# A nanobody against an archaeal dITP/XTP pyrophosphatase

The surface this nanobody covered on its target, an archaeal dITP/XTP pyrophosphatase, comprised a short loop, the helix following it, neighboring strands and a second loop distant in sequence. All structures and changes in binding described here were calculated, and none was measured.

Target: MSHANYGKSLIFVTGNPGKAWEVALLLRPFGIGIIPKKLDLIEIQSDNLEEIVRHKAQQAAKILKQPLVVEDSGLFIRALKGFPGPFSSYVLRTIGCSGILKLMEGVHDRAAEFRAVVAFIDPQLHDPVLFHGCVSGQIALQEGARIAGFGFDPIFIPEGFTKPFSEMSTEEKNRVSHRARAFTAFAQWFLQRRTT

Starting nanobody: QVQLVESGGGLAKPGGSLRLSCVATGTDFDIFNMGWYRQAPGKDRELVAEIEDQDDTDYADSVKGRFTISRDDAKNAVYLQMSDLKSEDTAVYYCNIWAVITTSGGDDLGKYWGQGTRVTVSS

Computed backbone of the complex, before any changes:
């Protein structure tokens, strides 16, 4: 009765199984199931995650005509003036973790952060609603073991830890990650609206 | 329910080849992603390879250039072609899928494992 028009499940438009699983585990205690959908979307080129995620949300909503979320994220390295940033997927596919580590050889300032932006869109709403999250950390000296995680997780050691994200369980990563913080803000916002 | 059936493990010599197969069966599921993990004695389970679609694969550095993952969506199957096998490839290999399951409580993403198939590389 306190739940609104939205069902127990939420469409998450993503082709990334790591993101889908992290979000599924994160949102389950909120009573939100995750249905990942892969769509062939045009991805705009921008140095602004908010602009990218808004465009992605609007495009997906035109196709699916149902409430949905999308997410865009990136690794921002201070010594590289924010590179790879919003282009993290492209850089991962081309030069990978080993390429980033080569760029960071002999670099003393290893500060970095992961940033995420989540957009919720209901086709009956005019504009998407955005939620942000970030986590500070450092670029490792070498790749960590790939026990879990994905992408640049083997080279990112979050602040307060001595191991990279890739050596954490999904539950451990979800306690501190940029994605978990953004989606937690979304979930808290979403559930309040379902009760009104 | 989703059930995974693995095959293709066994004994190989260094430099040899094996092909692992895994078929997902059941009702009311849609596969999102498929992969292979391995666990050597006394070690944690680690990712070997995963595949989102035919052009979107990822490999552990230790197997790049030697192993190839592929999938056959008509059969709900995933394969791992292992070439140039080394003694450090000795492990139990596990098939893994992510699939959306429809239940009375709604749809949600689940993660499913096979029982494992042993690969032993020795001279």
């Amino acid at each position: 009765m306190s739940h609104a028009n939205y069902g127990k499940s939420l469409i998450f438009v993503t082709g990334n199984p790591g993101k889908a699983w992290e979000v599924a585990l994160l949102l389950r205690p909120f009573g939100i199931g995750i249905i990942p959908k892969k769509l062939d979307l045009i991805e705009i080129q921008s140095d602004n995650l908010e602009e990218i995620v808004r465009h992605k949300a609007q495009q997906a909503a035109k196709i699916l005509k149902q409430p949905l979320v999308v997410e865009d994220s990136g690794l921002f390295i201070r010594a590289l003036k924010g590179f790879p940033g919003p282009f993290s997927s492209y850089v991962l596919r081309t030069i990978g973790c080993s390429g980033i580590l080569k760029l960071m050889e002999g670099v003393h300032d290893r500060a970095a952060e992961f940033r995420a932006v989540v957009a919720f869109i209901d086709p009956q709403l005019h504009d998407p609603v955005l939620f942000h999250g970030c986590v500070s950390g450092q670029i490792a000296l070498q790749e960590g073991a790939r026990i879990a995680g994905f992408g640049f997780d083997p080279i990112f050691i979050p602040e307060g830890f001595t191991k990279p994200f890739s050596e954490m369980s999904t539950e451990e990563k979800n306690r501190v990650s940029h994605r978990a913080r953004a989606f937690t803000a979304f979930a808290q916002w979403f559930l309040q609206r379902r009760t009104t | 329910q989703v059930q995974l059936v693995e095959s293709g493990g066994g004994l190989a010599k260094p430099g040899g080849s094996l092909r692992l197969s895994c078929v997902a069966t059941g009702t009311d599921f849609d596969i999102f992603n498929m992969g292979w993990y391995r666990q050597a004695p006394g070690k944690d389970r680690e990712l070997v390879a995963e595949i989102e679609d035919q052009d979107d694969t990822d490999y552990a550095d230790s197997v790049k250039g030697r192993f190839t993952i592929s999938r056959d969506d008509a059969k709900n199957a995933v394969y791992l072609q292992m070439s140039d096998l080394k003694s450090e490839d000795t492990a139990v290999y596990y098939c893994n899928i992510w699939a959306v399951i429809t239940t009375s409580g709604g749809d949600d993403l689940g993660k499913y494992w096979g029982q494992g198939t042993r690969v032993t590389v020795s001279s």

Numbering runs sequentially along each chain, not by an antibody scheme. At the start, the binder's CDR1 lay over the target's Thr14 to Pro17, and CDR3 reached across Ala20, Trp21 and the strand carrying Ile34 to Pro36. CDR2 and the framework met the target's Arg146. Each design was made from the running best and compared with it.

## 1. F32L and L109Q

With F32L in CDR1 and L109Q in CDR3, the binder was predicted to bind much more weakly. Phe32 had covered the target's Thr14 to Pro17, Ala20 and Pro36, while Leu109 had rested against Ala20, Trp21, Ala24 and Pro36. The variant could not be placed reliably. Shrinking one hydrophobic side chain and making another polar could each have been costly.

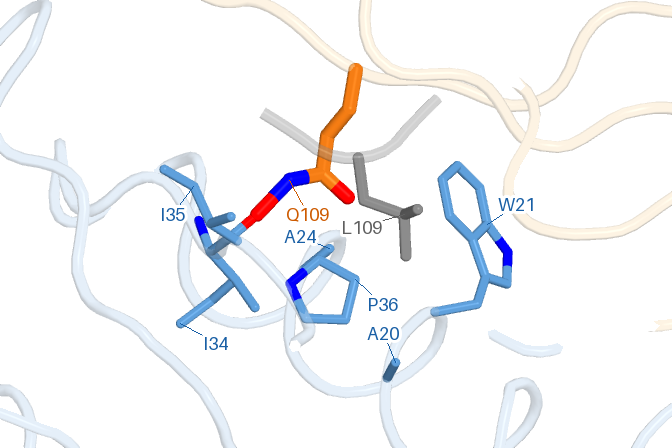
L109Q near Ala20, Trp21, Ala24 and Ile34 to Pro36, with the old side chain gray, the new one orange and target residues blue. Only one of the repeated predictions is pictured each time, with dashes for its possible hydrogen bonds; the description keeps to bonds found in a majority of the models.

## 2. L109D

Predicted affinity was far lower with L109D alone. Besides its packing, the binder's Leu109 had made backbone hydrogen bonds to the target's Arg28 and Ile34. No dependable pose emerged with aspartate, probably because a carboxylate gives up water against such a nonpolar patch for little return.

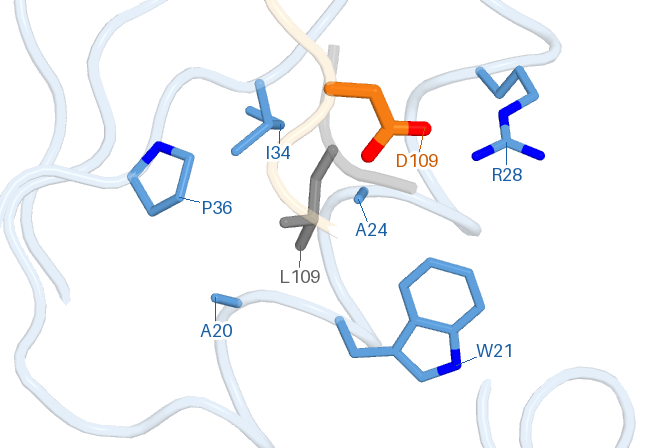
L109D with the target's Ala20, Trp21, Ala24, Arg28, Ile34 and Pro36.

## 3. G110W

The CDR3 substitution G110W ranked far worse. Gly110 had only grazed the target's Trp21, and the variant's position on the target was uncertain. Glycine may have left needed room here, or allowed a backbone conformation that tryptophan disfavors.

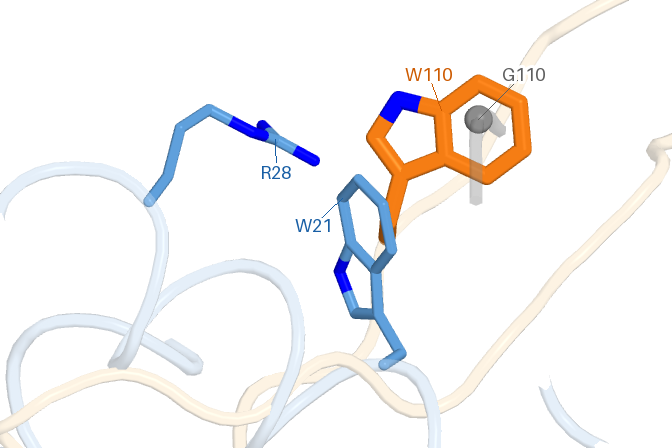
G110W, superimposed on the earlier pose, near the target's Trp21 and Arg28.

## 4. K111Y

K111Y, also in CDR3, was computed to be unfavorable. Lys111 had lain against the target's Trp21, where a lysine can offer both an aliphatic stem and a positive charge to the ring. Tyrosine gave no trustworthy pose, so any aromatic pairing remained unsupported.

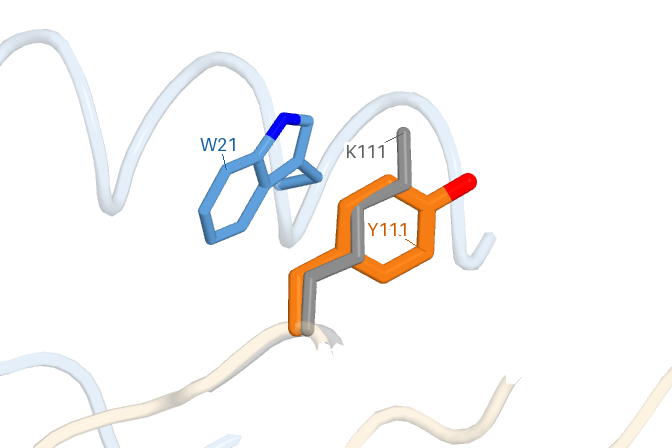
K111Y beside the target's Trp21.

## 5. D107P

The binder carrying D107P in CDR3 was predicted to bind more tightly and became the running best. Like the aspartate, Pro107 hydrogen-bonded through its backbone to the target's Ser9 and packed against Ile35. The unchanged contacts did not explain the gain, though proline may have stiffened the loop or made a better nonpolar neighbor for isoleucine.

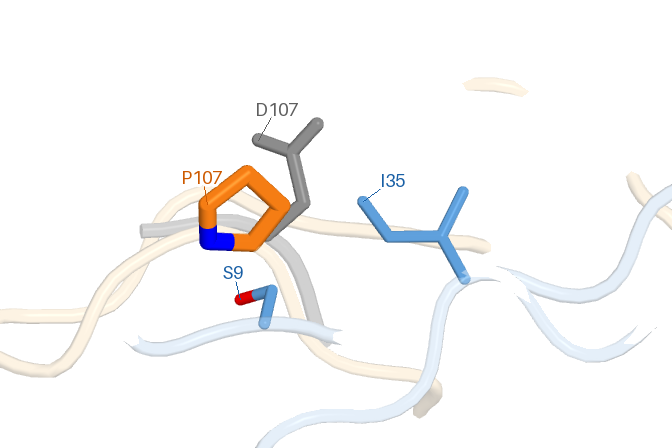
D107P with the target's Ser9 and Ile35.

## 6. E50F and S104D

Pairing E50F in CDR2 with S104D in CDR3 lowered predicted affinity. Glu50 had just brushed the target's Pro17, and the phenylalanine found no lasting partner. Asp104, like the serine, stayed at the fringe of the target's Lys8, without a salt bridge. The binder's Phe32 also lost its contact with Gly15, although which substitution caused this was unclear.

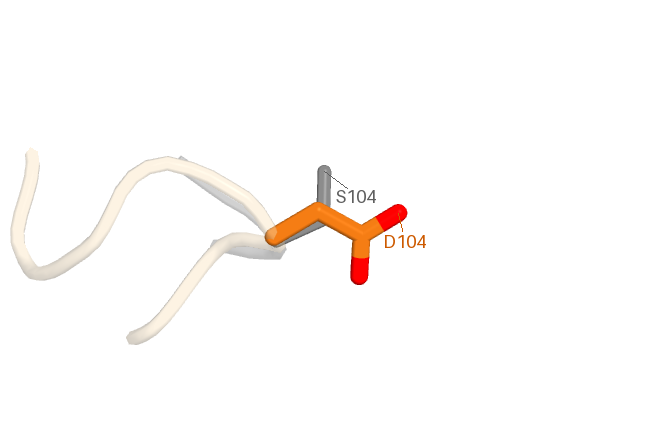
S104D, with no target residue near enough to be drawn.

## 7. V100F

V100F in CDR3 was computed to be strongly unfavorable. Val100 had sat against the target's Ile35 and Pro36, and with phenylalanine the model settled on no convincing arrangement. Both side chains are hydrophobic, so size or shape was the likelier problem.

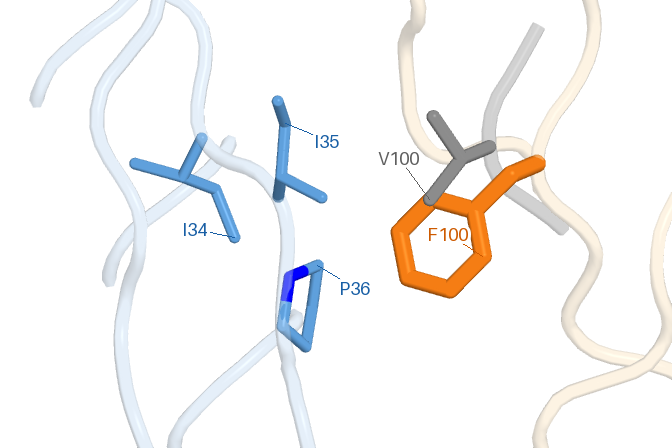
V100F against the target's Ile34, Ile35 and Pro36.

## 8. D56E and D108S

The design with D56E in CDR2 and D108S in CDR3 ranked worse. Asp56 had formed a salt bridge with the target's Lys38, which the longer glutamate did not keep. Ser108 still touched the target's Gly33 but lacked the aspartate's salt bridge to Arg28 and hydrogen bond to the Ile34 backbone. Contacts gained elsewhere, including a bridge from the binder's Asp58 to Arg146, apparently did not compensate.

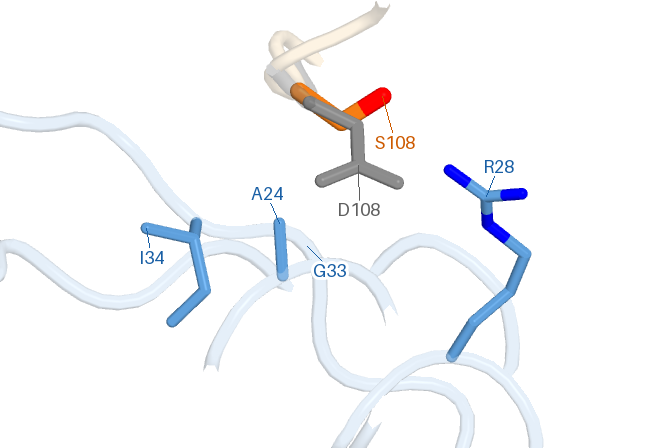
D108S with the target's Ala24, Arg28, Gly33 and Ile34.

## 9. E52D

Predicted affinity rose with E52D in CDR2, which joined Pro107 in the running best. Glu52 had both packed against the target's Lys38 and formed a salt bridge with it. Aspartate kept only the bridge, while the binder's Gln54 gained packing on Lys38 and a hydrogen bond to its backbone. The shorter acid may have let the loop draw closer.

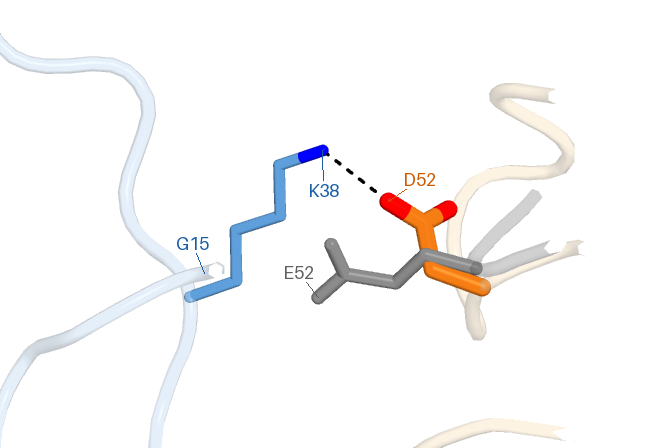
E52D near the target's Gly15 and Lys38.

## 10. D56Q and P107Y

Together, D56Q and P107Y were predicted to weaken binding greatly. Neutral Gln56 gave up the salt bridge to the target's Lys38. Tyr107 kept the backbone hydrogen bond to Ser9 and the contact with Ile35 but no longer packed on Ser9, and the binder's Phe32 slipped off Gly15. Lost charge, lost proline rigidity or both could have been responsible.

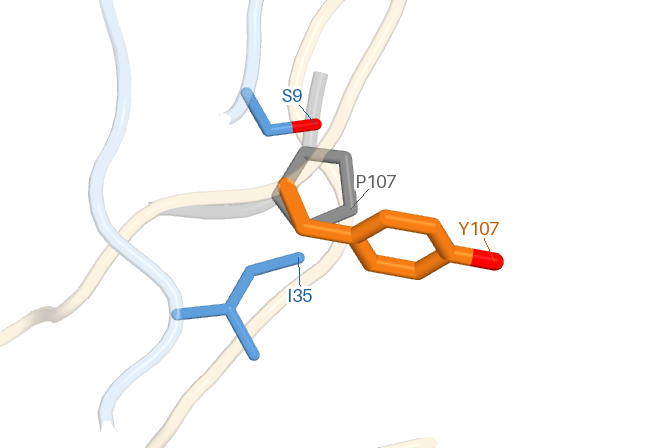
P107Y with the target's Ser9 and Ile35.

## 11. D108E

D108E ranked worse than the running best. Asp108 had engaged the target's Arg28, Gly33 and Ile34 backbone, whereas glutamate made only glancing contact with them. The charge was unchanged, so the extra methylene probably put the carboxylate out of register.

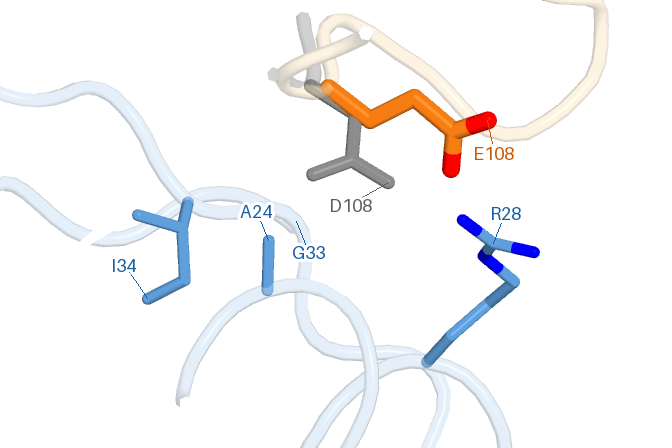
D108E among the target's Ala24, Arg28, Gly33 and Ile34.

## 12. G110R

With G110R, predicted affinity fell steeply. The glycine's marginal contact with the target's Trp21 gave way to a complex that could not be modelled with confidence. Flexible, charged arginine fared as poorly as tryptophan had, again suggesting a need for space or backbone freedom.

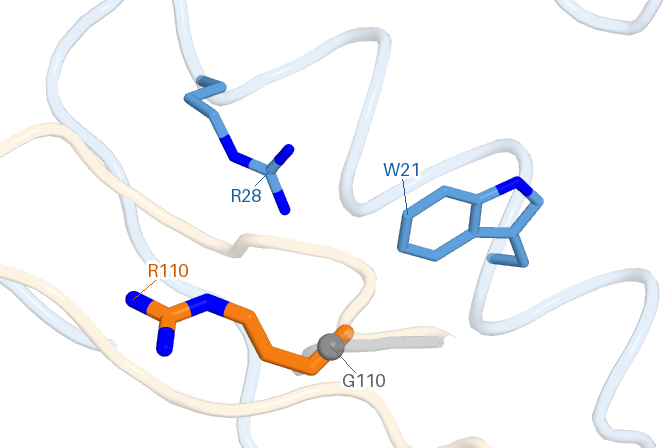
G110R, superimposed on the earlier pose, near the target's Trp21 and Arg28.

## 13. F32W and D108A

Combining F32W with D108A was computed to be favorable, and both entered the running best. The pose shifted. Phe32 had by then been touching the target's Gly15, Pro17 and Pro36, and the broader indole extended this to Thr14, Asn16 and Lys38. Ala108 surrendered the Arg28 salt bridge and the Ile34 hydrogen bond, and hardly reached Pro36.

The binder's Asp53 replaced Asp52 as the partner of Lys38, and Gln54 let go of that lysine. Framework Leu47 regained packing and a backbone hydrogen bond with the target's Arg146. Wider coverage by tryptophan was a plausible source of the gain, but neither substitution was tried alone.

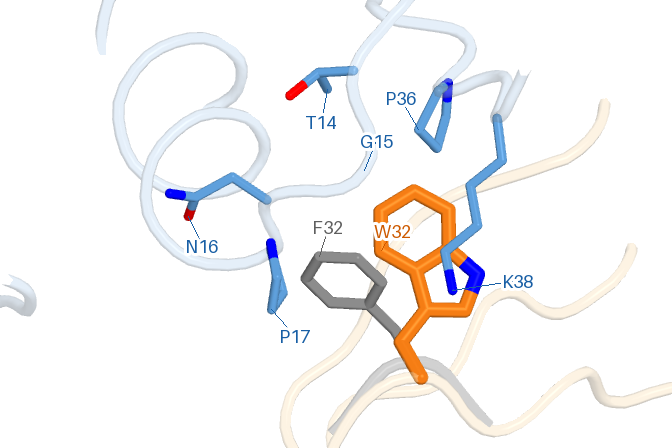
F32W, with the earlier binder superimposed on this design's pose, against the target's Thr14 to Pro17, Pro36 and Lys38.

## 14. G110Y and K111M

The binder with G110Y and K111M ranked far worse. Both original residues had been only loosely in touch with the target's Trp21, and the variant had no credible pose. The result echoed earlier substitutions at both positions without separating their effects.

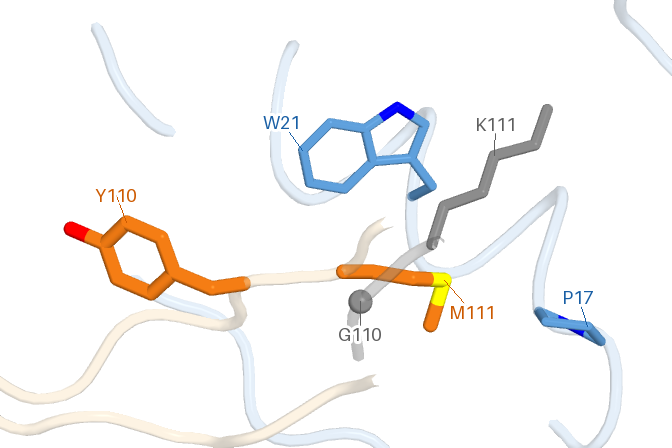
G110Y and K111M near the target's Pro17 and Trp21.

## 15. K111M

K111M by itself was predicted to bind much more weakly. Methionine skimmed the target's Trp21 as lysine had, but the binder's Leu109 lost its packing on Trp21, and Trp32 came away from Asn16. Since tyrosine had also been unfavorable, the lysine's charge may have helped to position CDR3 despite little direct contact.

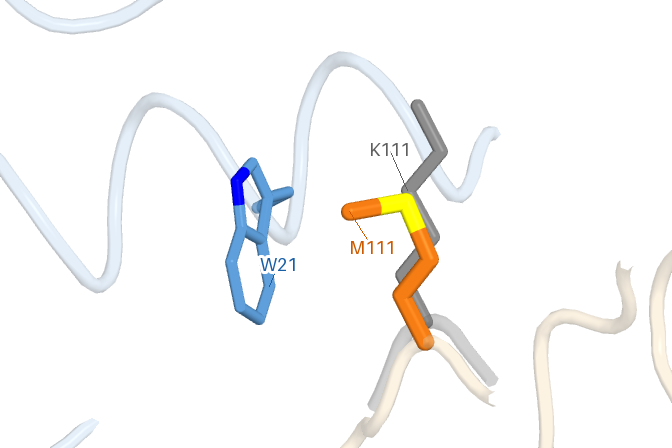
K111M beside the target's Trp21.

## 16. N33Y and G110Y

Predicted affinity was far lower when N33Y in CDR1 accompanied G110Y. Tyr33 touched the target's Pro17, as asparagine had, while Tyr110 reached Arg28 in a shifted pose. The binder's Asp52 and Asp56 gained salt bridges to Lys38. However, Trp32 exchanged Thr14, Gly15 and Asn16 for Ala20, and that loss of loop coverage may have outweighed the new contacts.

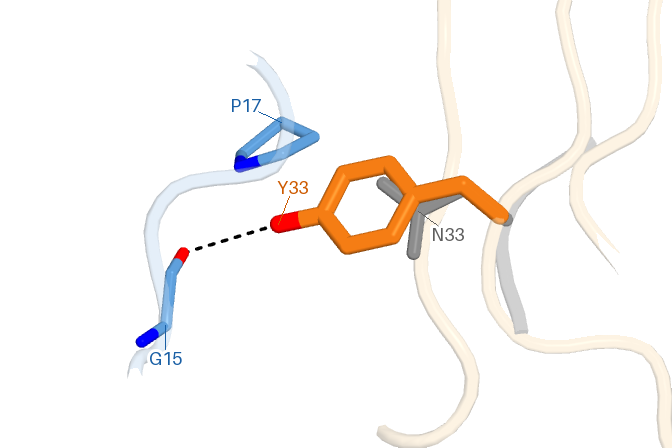
N33Y, with the earlier binder superimposed on this design's pose, near the target's Gly15 and Pro17.

## 17. N33Y

On its own, N33Y was computed to be strongly unfavorable. The contact with the target's Pro17 persisted, and the only loss was a hydrogen bond from the binder's framework Lys64 to the target's Ser98. That hardly explained so large an effect, although the ring may have been too bulky for this position.

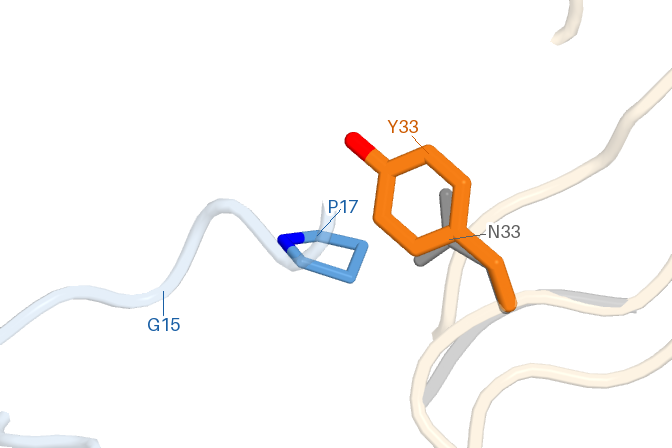
N33Y beside the target's Gly15 and Pro17.

## The final design and what the target wants

The best design overall was design 13, carrying F32W, E52D, D107P and D108A. It was predicted to bind far more tightly than the starting nanobody, with a confidently modelled interface.

Final nanobody: QVQLVESGGGLAKPGGSLRLSCVATGTDFDIWNMGWYRQAPGKDRELVAEIDDQDDTDYADSVKGRFTISRDDAKNAVYLQMSDLKSEDTAVYYCNIWAVITTSGGPALGKYWGQGTRVTVSS

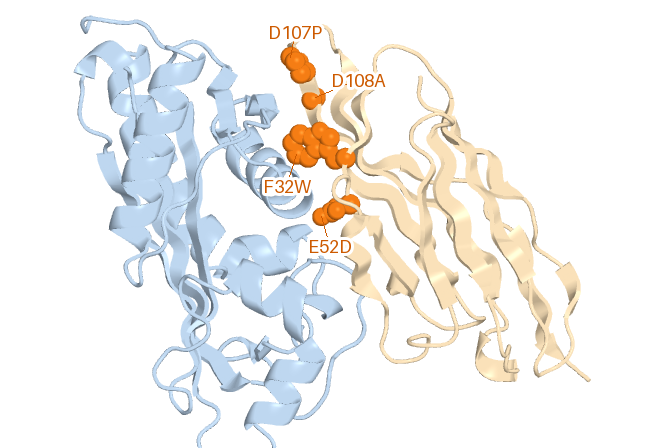
The whole final complex, with the target pale blue, the binder pale orange and the side chains that differ from the start as orange spheres.

The predictions favored a broad aromatic at binder position 32, lying over the target's Thr14 to Pro17 loop and Pro36, with the small Asn33 beside it. In CDR3 they favored hydrophobic side chains of fitting size: Leu109 against the target's Pro17, Ala20 and Trp21, Val100 against Pro36, and Pro107 against Ile35. The binder's Trp98 also covered Pro17 and Trp21 but was never varied.

Around this core, short acids suited the target's basic residues. Aspartate was preferred to glutamate at binder position 52, and in the final model Asp53 paired with Lys38 and Asp58 with Arg146. The framework contributed too, notably Leu47 against Arg146. The salt bridge from position 108 to the target's Arg28 was dispensable, at least alongside Trp32.

The predictions argued against a carboxylate at binder position 109, large rings at 33 or 100, bulky replacements for Gly110, and tyrosine or methionine in place of Lys111. Those last two positions scarcely touched the target in the final design, yet every replacement tried there lowered predicted affinity.